# Substitutions in a nanobody against an enterobacterial enzyme

The target was an enzyme involved in the biosynthesis of extracellular polysaccharides, from Enterobacterales.

Target sequence: MTYPHQPDHITLVITHGVQRDKLTEYEHWLEKLMADAAGFAGYQSVKILRPVHGETIYTVLVRFDNIDNLYQWIQSGQRESREKALASLLSGQEYIELRTQA

Starting nanobody, numbered sequentially along the chain: DVQLVESGGGLVQPGGSLRLSCAASGRTSSLNLMGWFRQAPGKEREFIGAIRLSTGQKYYALSEKGRFTISRDNSKNTLYLQMNSLRPEDTAVYYCAAARGNVVIFPRAYDYWGQGTLVTVSS

Here is the predicted structure of the unmutated complex.
Amino acid sequence: MTYPHQPDHITLVITHGVQRDKLTEYEHWLEKLMADAAGFAGYQSVKILRPVHGETIYTVLVRFDNIDNLYQWIQSGQRESREKALASLLSGQEYIELRTQA
Amino acid sequence: DVQLVESGGGLVQPGGSLRLSCAASGRTSSLNLMGWFRQAPGKEREFIGAIRLSTGQKYYALSEKGRFTISRDNSKNTLYLQMNSLRPEDTAVYYCAAARGNVVIFPRAYDYWGQGTLVTVSS
């Protein structure tokens, strides 16, 4: 007897330092990001690791079924538009990484 | 119509530092991103960091947090990569890349590539 095989996936991991007076605007940006991603083929989930009280660092995990579908979302005009708005909310550089699951 | 030339690679001891340069020439006004990737033998090209030319926003691989810094000299169309606290696993060919598009972390999204400069970290 074999257990069901979980599907392969790829996760985009993003770390954002958010300006202290921009947290509400950043939360709105996150809502739009999540709604946007959910409309793309291969979307699986998004998880937000919010900062502890008094801190401003977020980690965003966006999961897709494969790298090609993730690429389509990232290159979309909807995502490009959100990247420009994002720059005004951050206190520093973005940290970005891809994780694959074997 | 855009040419990228890397320089600054070489042999360095563990714990050392290097500064890589990437000179861009040609029709550079269409560029939106410039960045650095590396490729160790037998591995895929790995994202290191990039700068969005319109906003100055910088992007870094999380695994390199705090060790590598990207900077740019607009008057010379030159991108720099400052690498500190180098380790043997940083040994690779380092590539400068540029894109007209908006996608930061995928090599396939970059339209122009340099020939690479070898960095060897060994005692």

All structures and binding effects described here were predicted by computer, not measured in a laboratory.

## Round 1: I105Y

The first substitution, I105Y in the binder's CDR3, was predicted to be beneficial. Isoleucine had rested against the target's strand residues I96 and L98. Tyrosine kept I96, traded L98 for L12 and added a hydrogen bond to target E94. A ring with a polar tip probably suited this mixed surface, although binder Y59 lost its contact with I96. I105Y was carried forward.

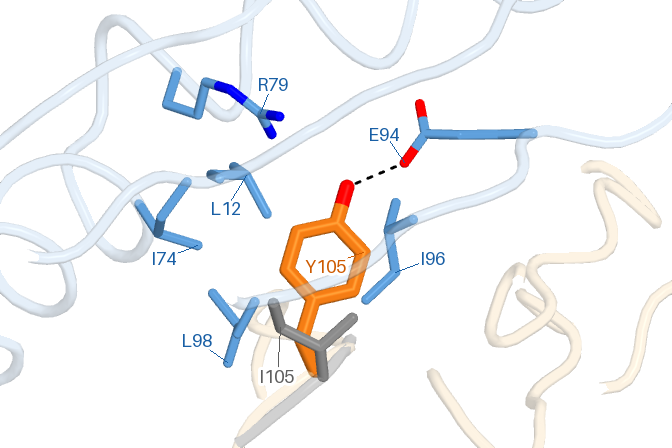
I105Y, with the old side chain in gray, the new one in orange, and target residues including L12, E94, I96 and L98 in blue. In every panel, a dashed line is a polar contact in that particular model; the description keeps to bonds found in a majority of the models.

## Round 2: Y59R

In CDR2, Y59R was predicted to be strongly deleterious. The tyrosine had hydrogen-bonded to target E83 and lain against E94. Arginine might seem a natural partner for those glutamates, yet the binder could no longer be placed reliably. Opposite charge apparently could not replace the ring's fit, and Y59 stayed.

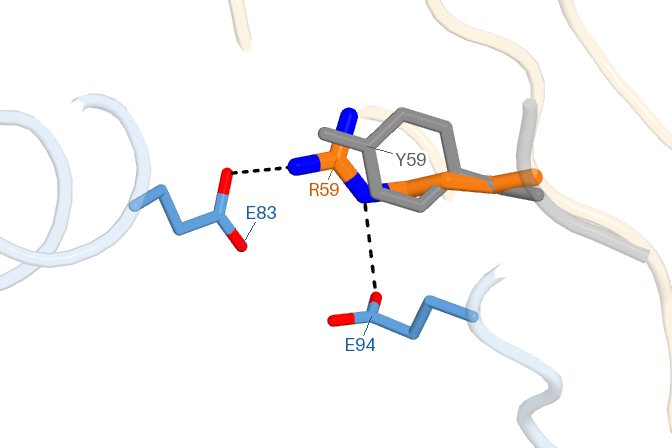
Y59R beside target E83 and E94.

## Round 3: Y59H/F106M

The pair Y59H/F106M was predicted to be deleterious and was dropped. Histidine exchanged the hydrogen bond to target E83 for one to E94. In CDR3, methionine kept phenylalanine's contacts with target I67, L70 and Y71 but lost I74 and L98. Poorer hydrophobic packing was a plausible cause, though the two effects could not be separated.

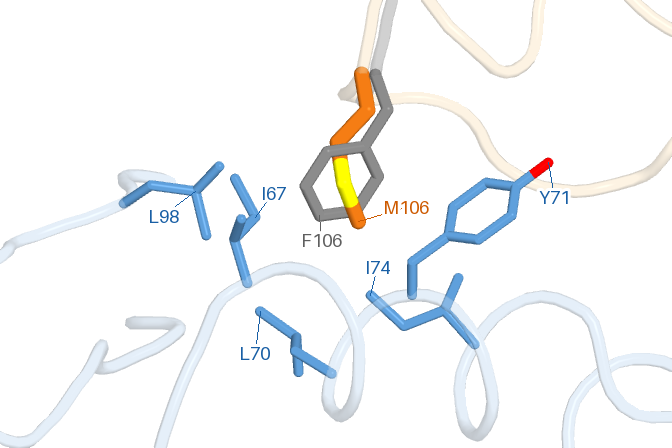
F106M among target I67, L70, Y71, I74 and L98.

## Round 4: A99S/Y105L

Next came A99S/Y105L, predicted to be deleterious against the best design so far. Binder position 99 had no lasting target contact either way. Leucine returned to target I96 and L98, much like the original isoleucine, giving up L12 and the E94 hydrogen bond. That loss may have outweighed a new backbone hydrogen bond from binder S63 to target E97. Neither substitution was kept.

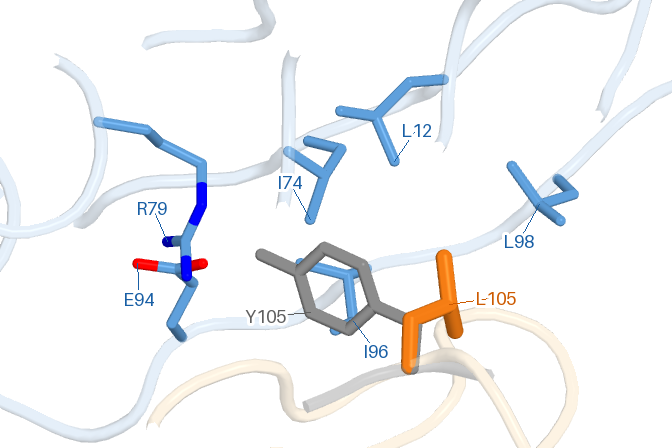
Y105L with target L12, E94, I96 and L98.

## Round 5: Q57P/F106Y

Together, Q57P/F106Y were predicted to be strongly deleterious and were discarded. No dependable binding arrangement emerged. Proline could not offer glutamine's hydrogen bond to the backbone of target G92, while tyrosine would bring a hydroxyl into the largely hydrophobic patch around binder position 106. Either could have been responsible.

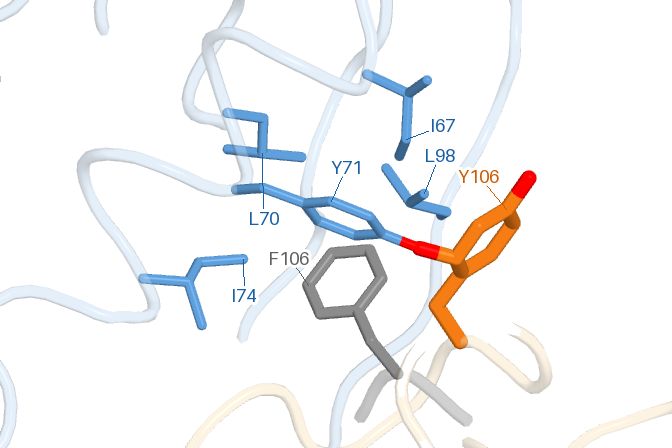
F106Y near target I67, L70, Y71, I74 and L98.

## Round 6: F106W

On its own, F106W was predicted to be strongly deleterious. Phenylalanine had nestled between the target's helix and L98 on the strand, whereas tryptophan left the binder's position uncertain. The larger ring was probably too bulky for that space, and F106 remained.

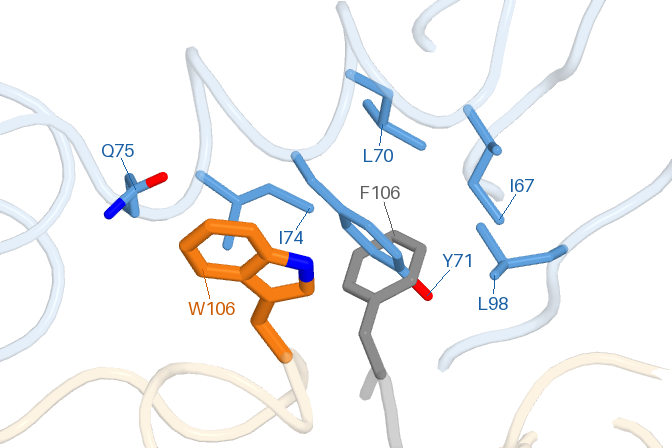
F106W with target I67, L70, Y71, I74, Q75 and L98.

## Round 7: R108I

The prediction for R108I in CDR3 was strongly deleterious. Arginine had formed a salt bridge with target D68 and leaned on Y71. With isoleucine, which cannot pair with a charge, no reliable complex was modelled. The salt bridge appeared to be an anchor, and R108 stayed.

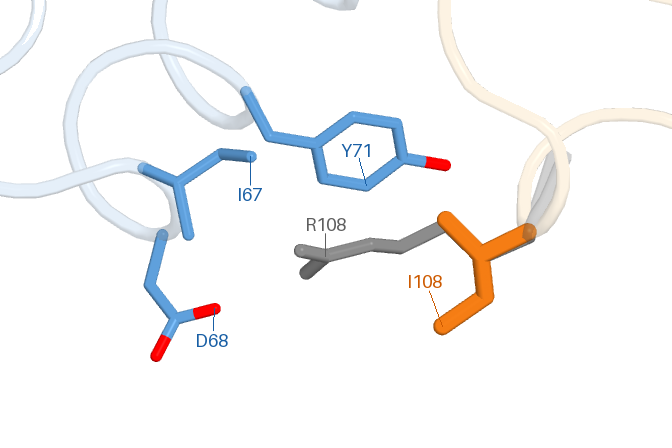
R108I beside target I67, D68 and Y71.

## Round 8: V103I/R108K

The chemically conservative pair V103I/R108K was predicted to be strongly deleterious and was set aside. Valine had touched target Y71, I74 and Q75, and arginine had paired with D68. Although lysine preserved the positive charge, the binder had no well-defined placement. This round alone could not say which substitution mattered.

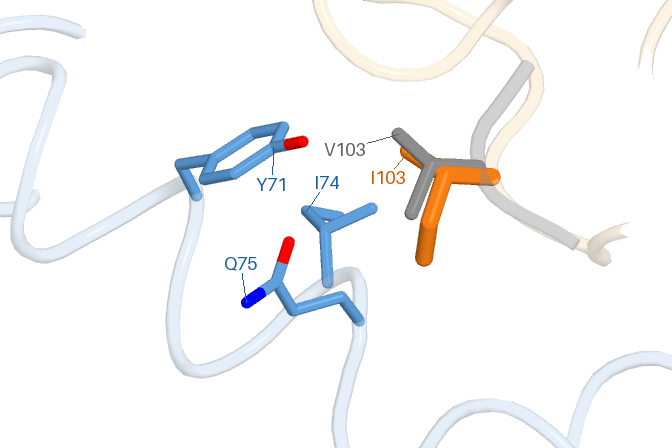
V103I against target Y71, I74 and Q75.

## Round 9: V103I

Taken alone, V103I was also predicted to be strongly deleterious. A single extra carbon left the complex unresolved, suggesting that valine had little spare room against the target's helix. It could also account for the previous round, leaving lysine at binder position 108 an open question. V103 was retained.

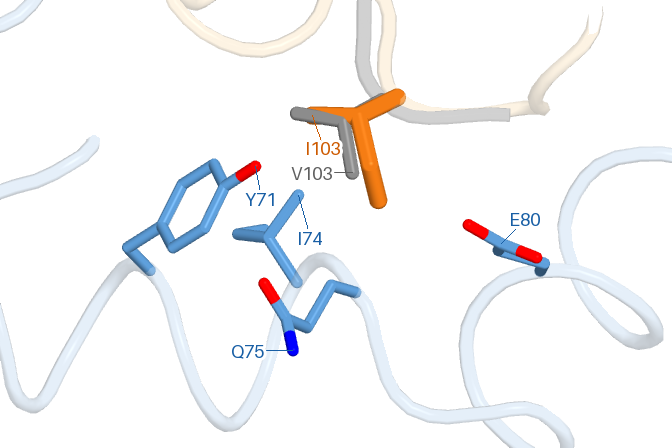
V103I with target Y71, I74, Q75 and E80.

## Round 10: R52N

Back in CDR2, R52N was predicted to be deleterious. Arginine had made a salt bridge with target E83, while asparagine held no consistent contact. It presumably lacked both the reach and the charge, and the best design so far still carried only I105Y.

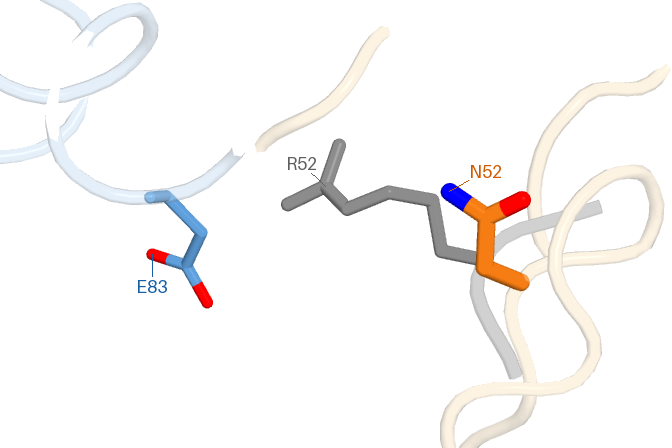
R52N near target E83.

## Round 11: L53F/K58R

The CDR2 pair L53F/K58R was predicted to be beneficial. Binder position 53 made no persistent target contact before or after. Arginine at 58 preserved the backbone-to-backbone hydrogen bond with target E94 and added packing against Q93. That contact may have helped, but neither substitution was tested alone. Both joined I105Y in the best design so far.

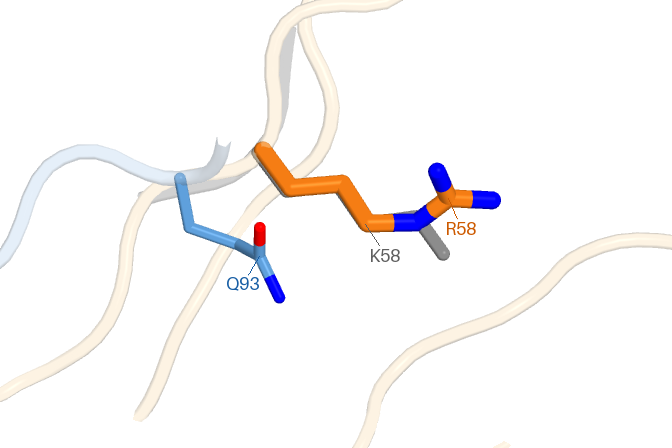
K58R beside target Q93.

## Round 12: N102W

In CDR3, N102W was predicted to be beneficial. Asparagine had touched and hydrogen-bonded to target E80. Tryptophan did both as well, and spread across I74, Q75, R79 and E83, while binder Y105 gained packing against target E94. The broad ring likely covered more of the helical surface while still supplying a hydrogen-bond donor. N102W was carried forward.

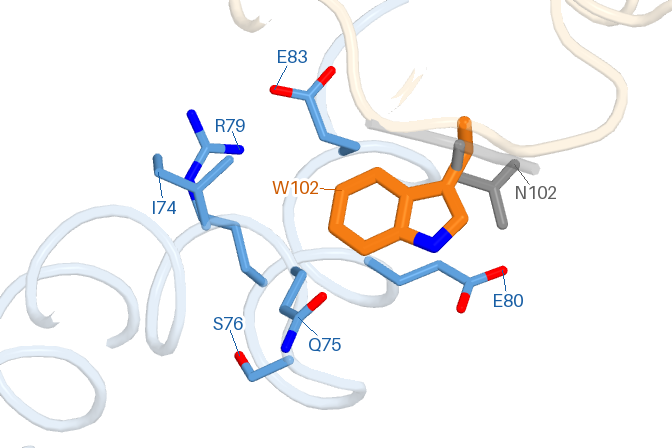
N102W with target I74, Q75, R79, E80 and E83.

## Round 13: R108I

R108I returned on this updated background and was again predicted to be strongly deleterious. This time the complex could be modelled: isoleucine still touched target Y71, but the D68 salt bridge was gone. The gains elsewhere apparently had not made that charge pair dispensable, and R108 was kept.

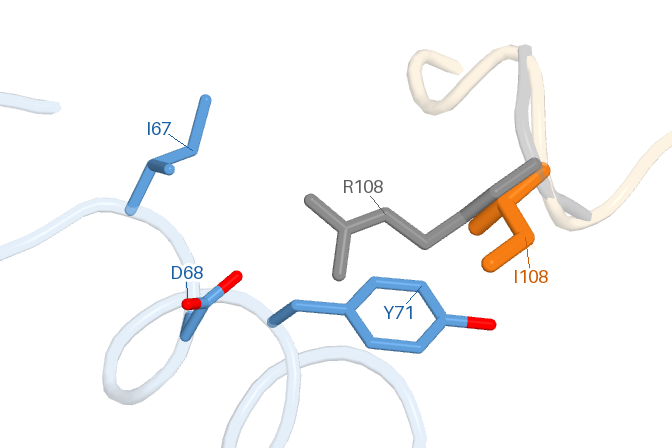
R108I near target I67, D68 and Y71.

## Round 14: Y105Q

A strongly deleterious effect was predicted for Y105Q. By now, tyrosine touched target L12, E94 and I96 and hydrogen-bonded to R79 and E94. Glutamine kept only I96, and the binder shifted. Its Q57 and R58 lost hydrogen bonds to the target's backbone, its F47 left I96, and its R52 approached the like charge of target R79. New contacts with target E83 evidently did not compensate. The tyrosine, which stayed, seemed to help hold the binder in register.

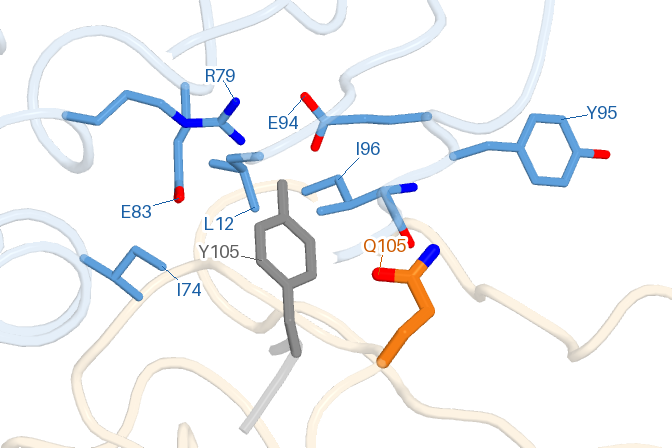
Y105Q among target L12, R79, E83, E94 and I96.

## Round 15: V103Y

V103Y was predicted to be strongly deleterious and was not adopted. Valine had sat against target I74 and Q75, but tyrosine gave no trustworthy model of the complex. As with isoleucine, crowding was the likely reason.

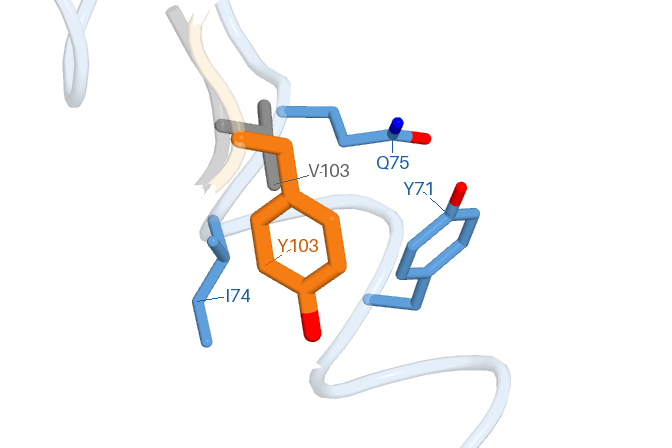
V103Y beside target Y71, I74 and Q75.

## Round 16: T55V/W102E

The combination T55V/W102E was predicted to be strongly deleterious. Valine at binder position 55 kept target A87 and added K84. Glutamate at 102 gained target Q78 but lost I74, Q75 and E83, and placed a negative charge near E80. Binder R52, S54 and V104 picked up contacts, while Y105 lost its packing against target E94. Repulsion and the missing ring probably outweighed the gains, though T55V could not be cleared. Neither was kept.

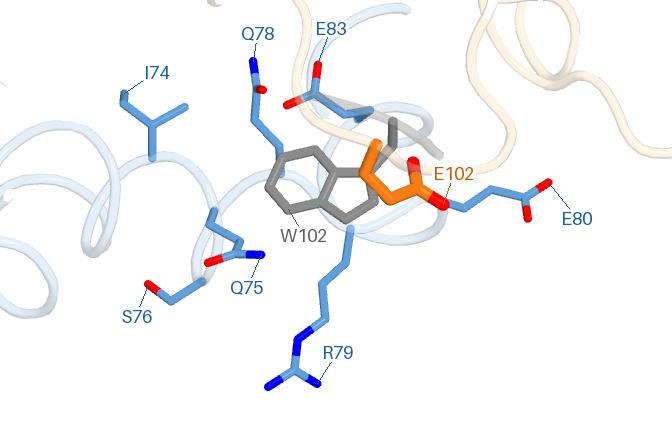
W102E with target I74, Q75, Q78, R79, E80 and E83.

## The design with L53F/K58R/N102W/I105Y

The best design overall carried L53F/K58R/N102W/I105Y. Together these were predicted to be strongly beneficial relative to the start, and the interface was modelled with confidence.

Final sequence: DVQLVESGGGLVQPGGSLRLSCAASGRTSSLNLMGWFRQAPGKEREFIGAIRFSTGQRYYALSEKGRFTISRDNSKNTLYLQMNSLRPEDTAVYYCAAARGWVVYFPRAYDYWGQGTLVTVSS

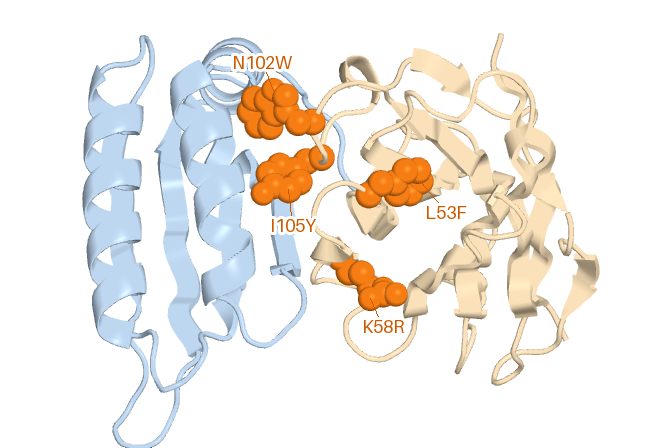
The final complex, with the target in pale blue, the binder in pale orange and the substituted side chains as orange spheres.

## What this target wanted from a binder

Along the target's strand, the predictions favored backbone pairing from binder R58, Y60 and L62 to E94 and I96, with binder Q57 bonding to the backbone of nearby G92. They also favored aromatic rings able to donate hydrogen bonds: binder W102 on the helical surface and Y105 between helix and strand. Binder F106 suited the hydrophobic patch around target L70, and the small V103 fitted beside target I74. Among the target's acids, D68 was best met by binder R108, and E83 by binder R52 and Y59.

On the binder, the predictions argued against enlarging 103 or 106, removing the positive charge at 52 or 108, and giving up the tyrosine at 59 or 105. Less certainly, they also disfavored an acid at 102, next to target E80.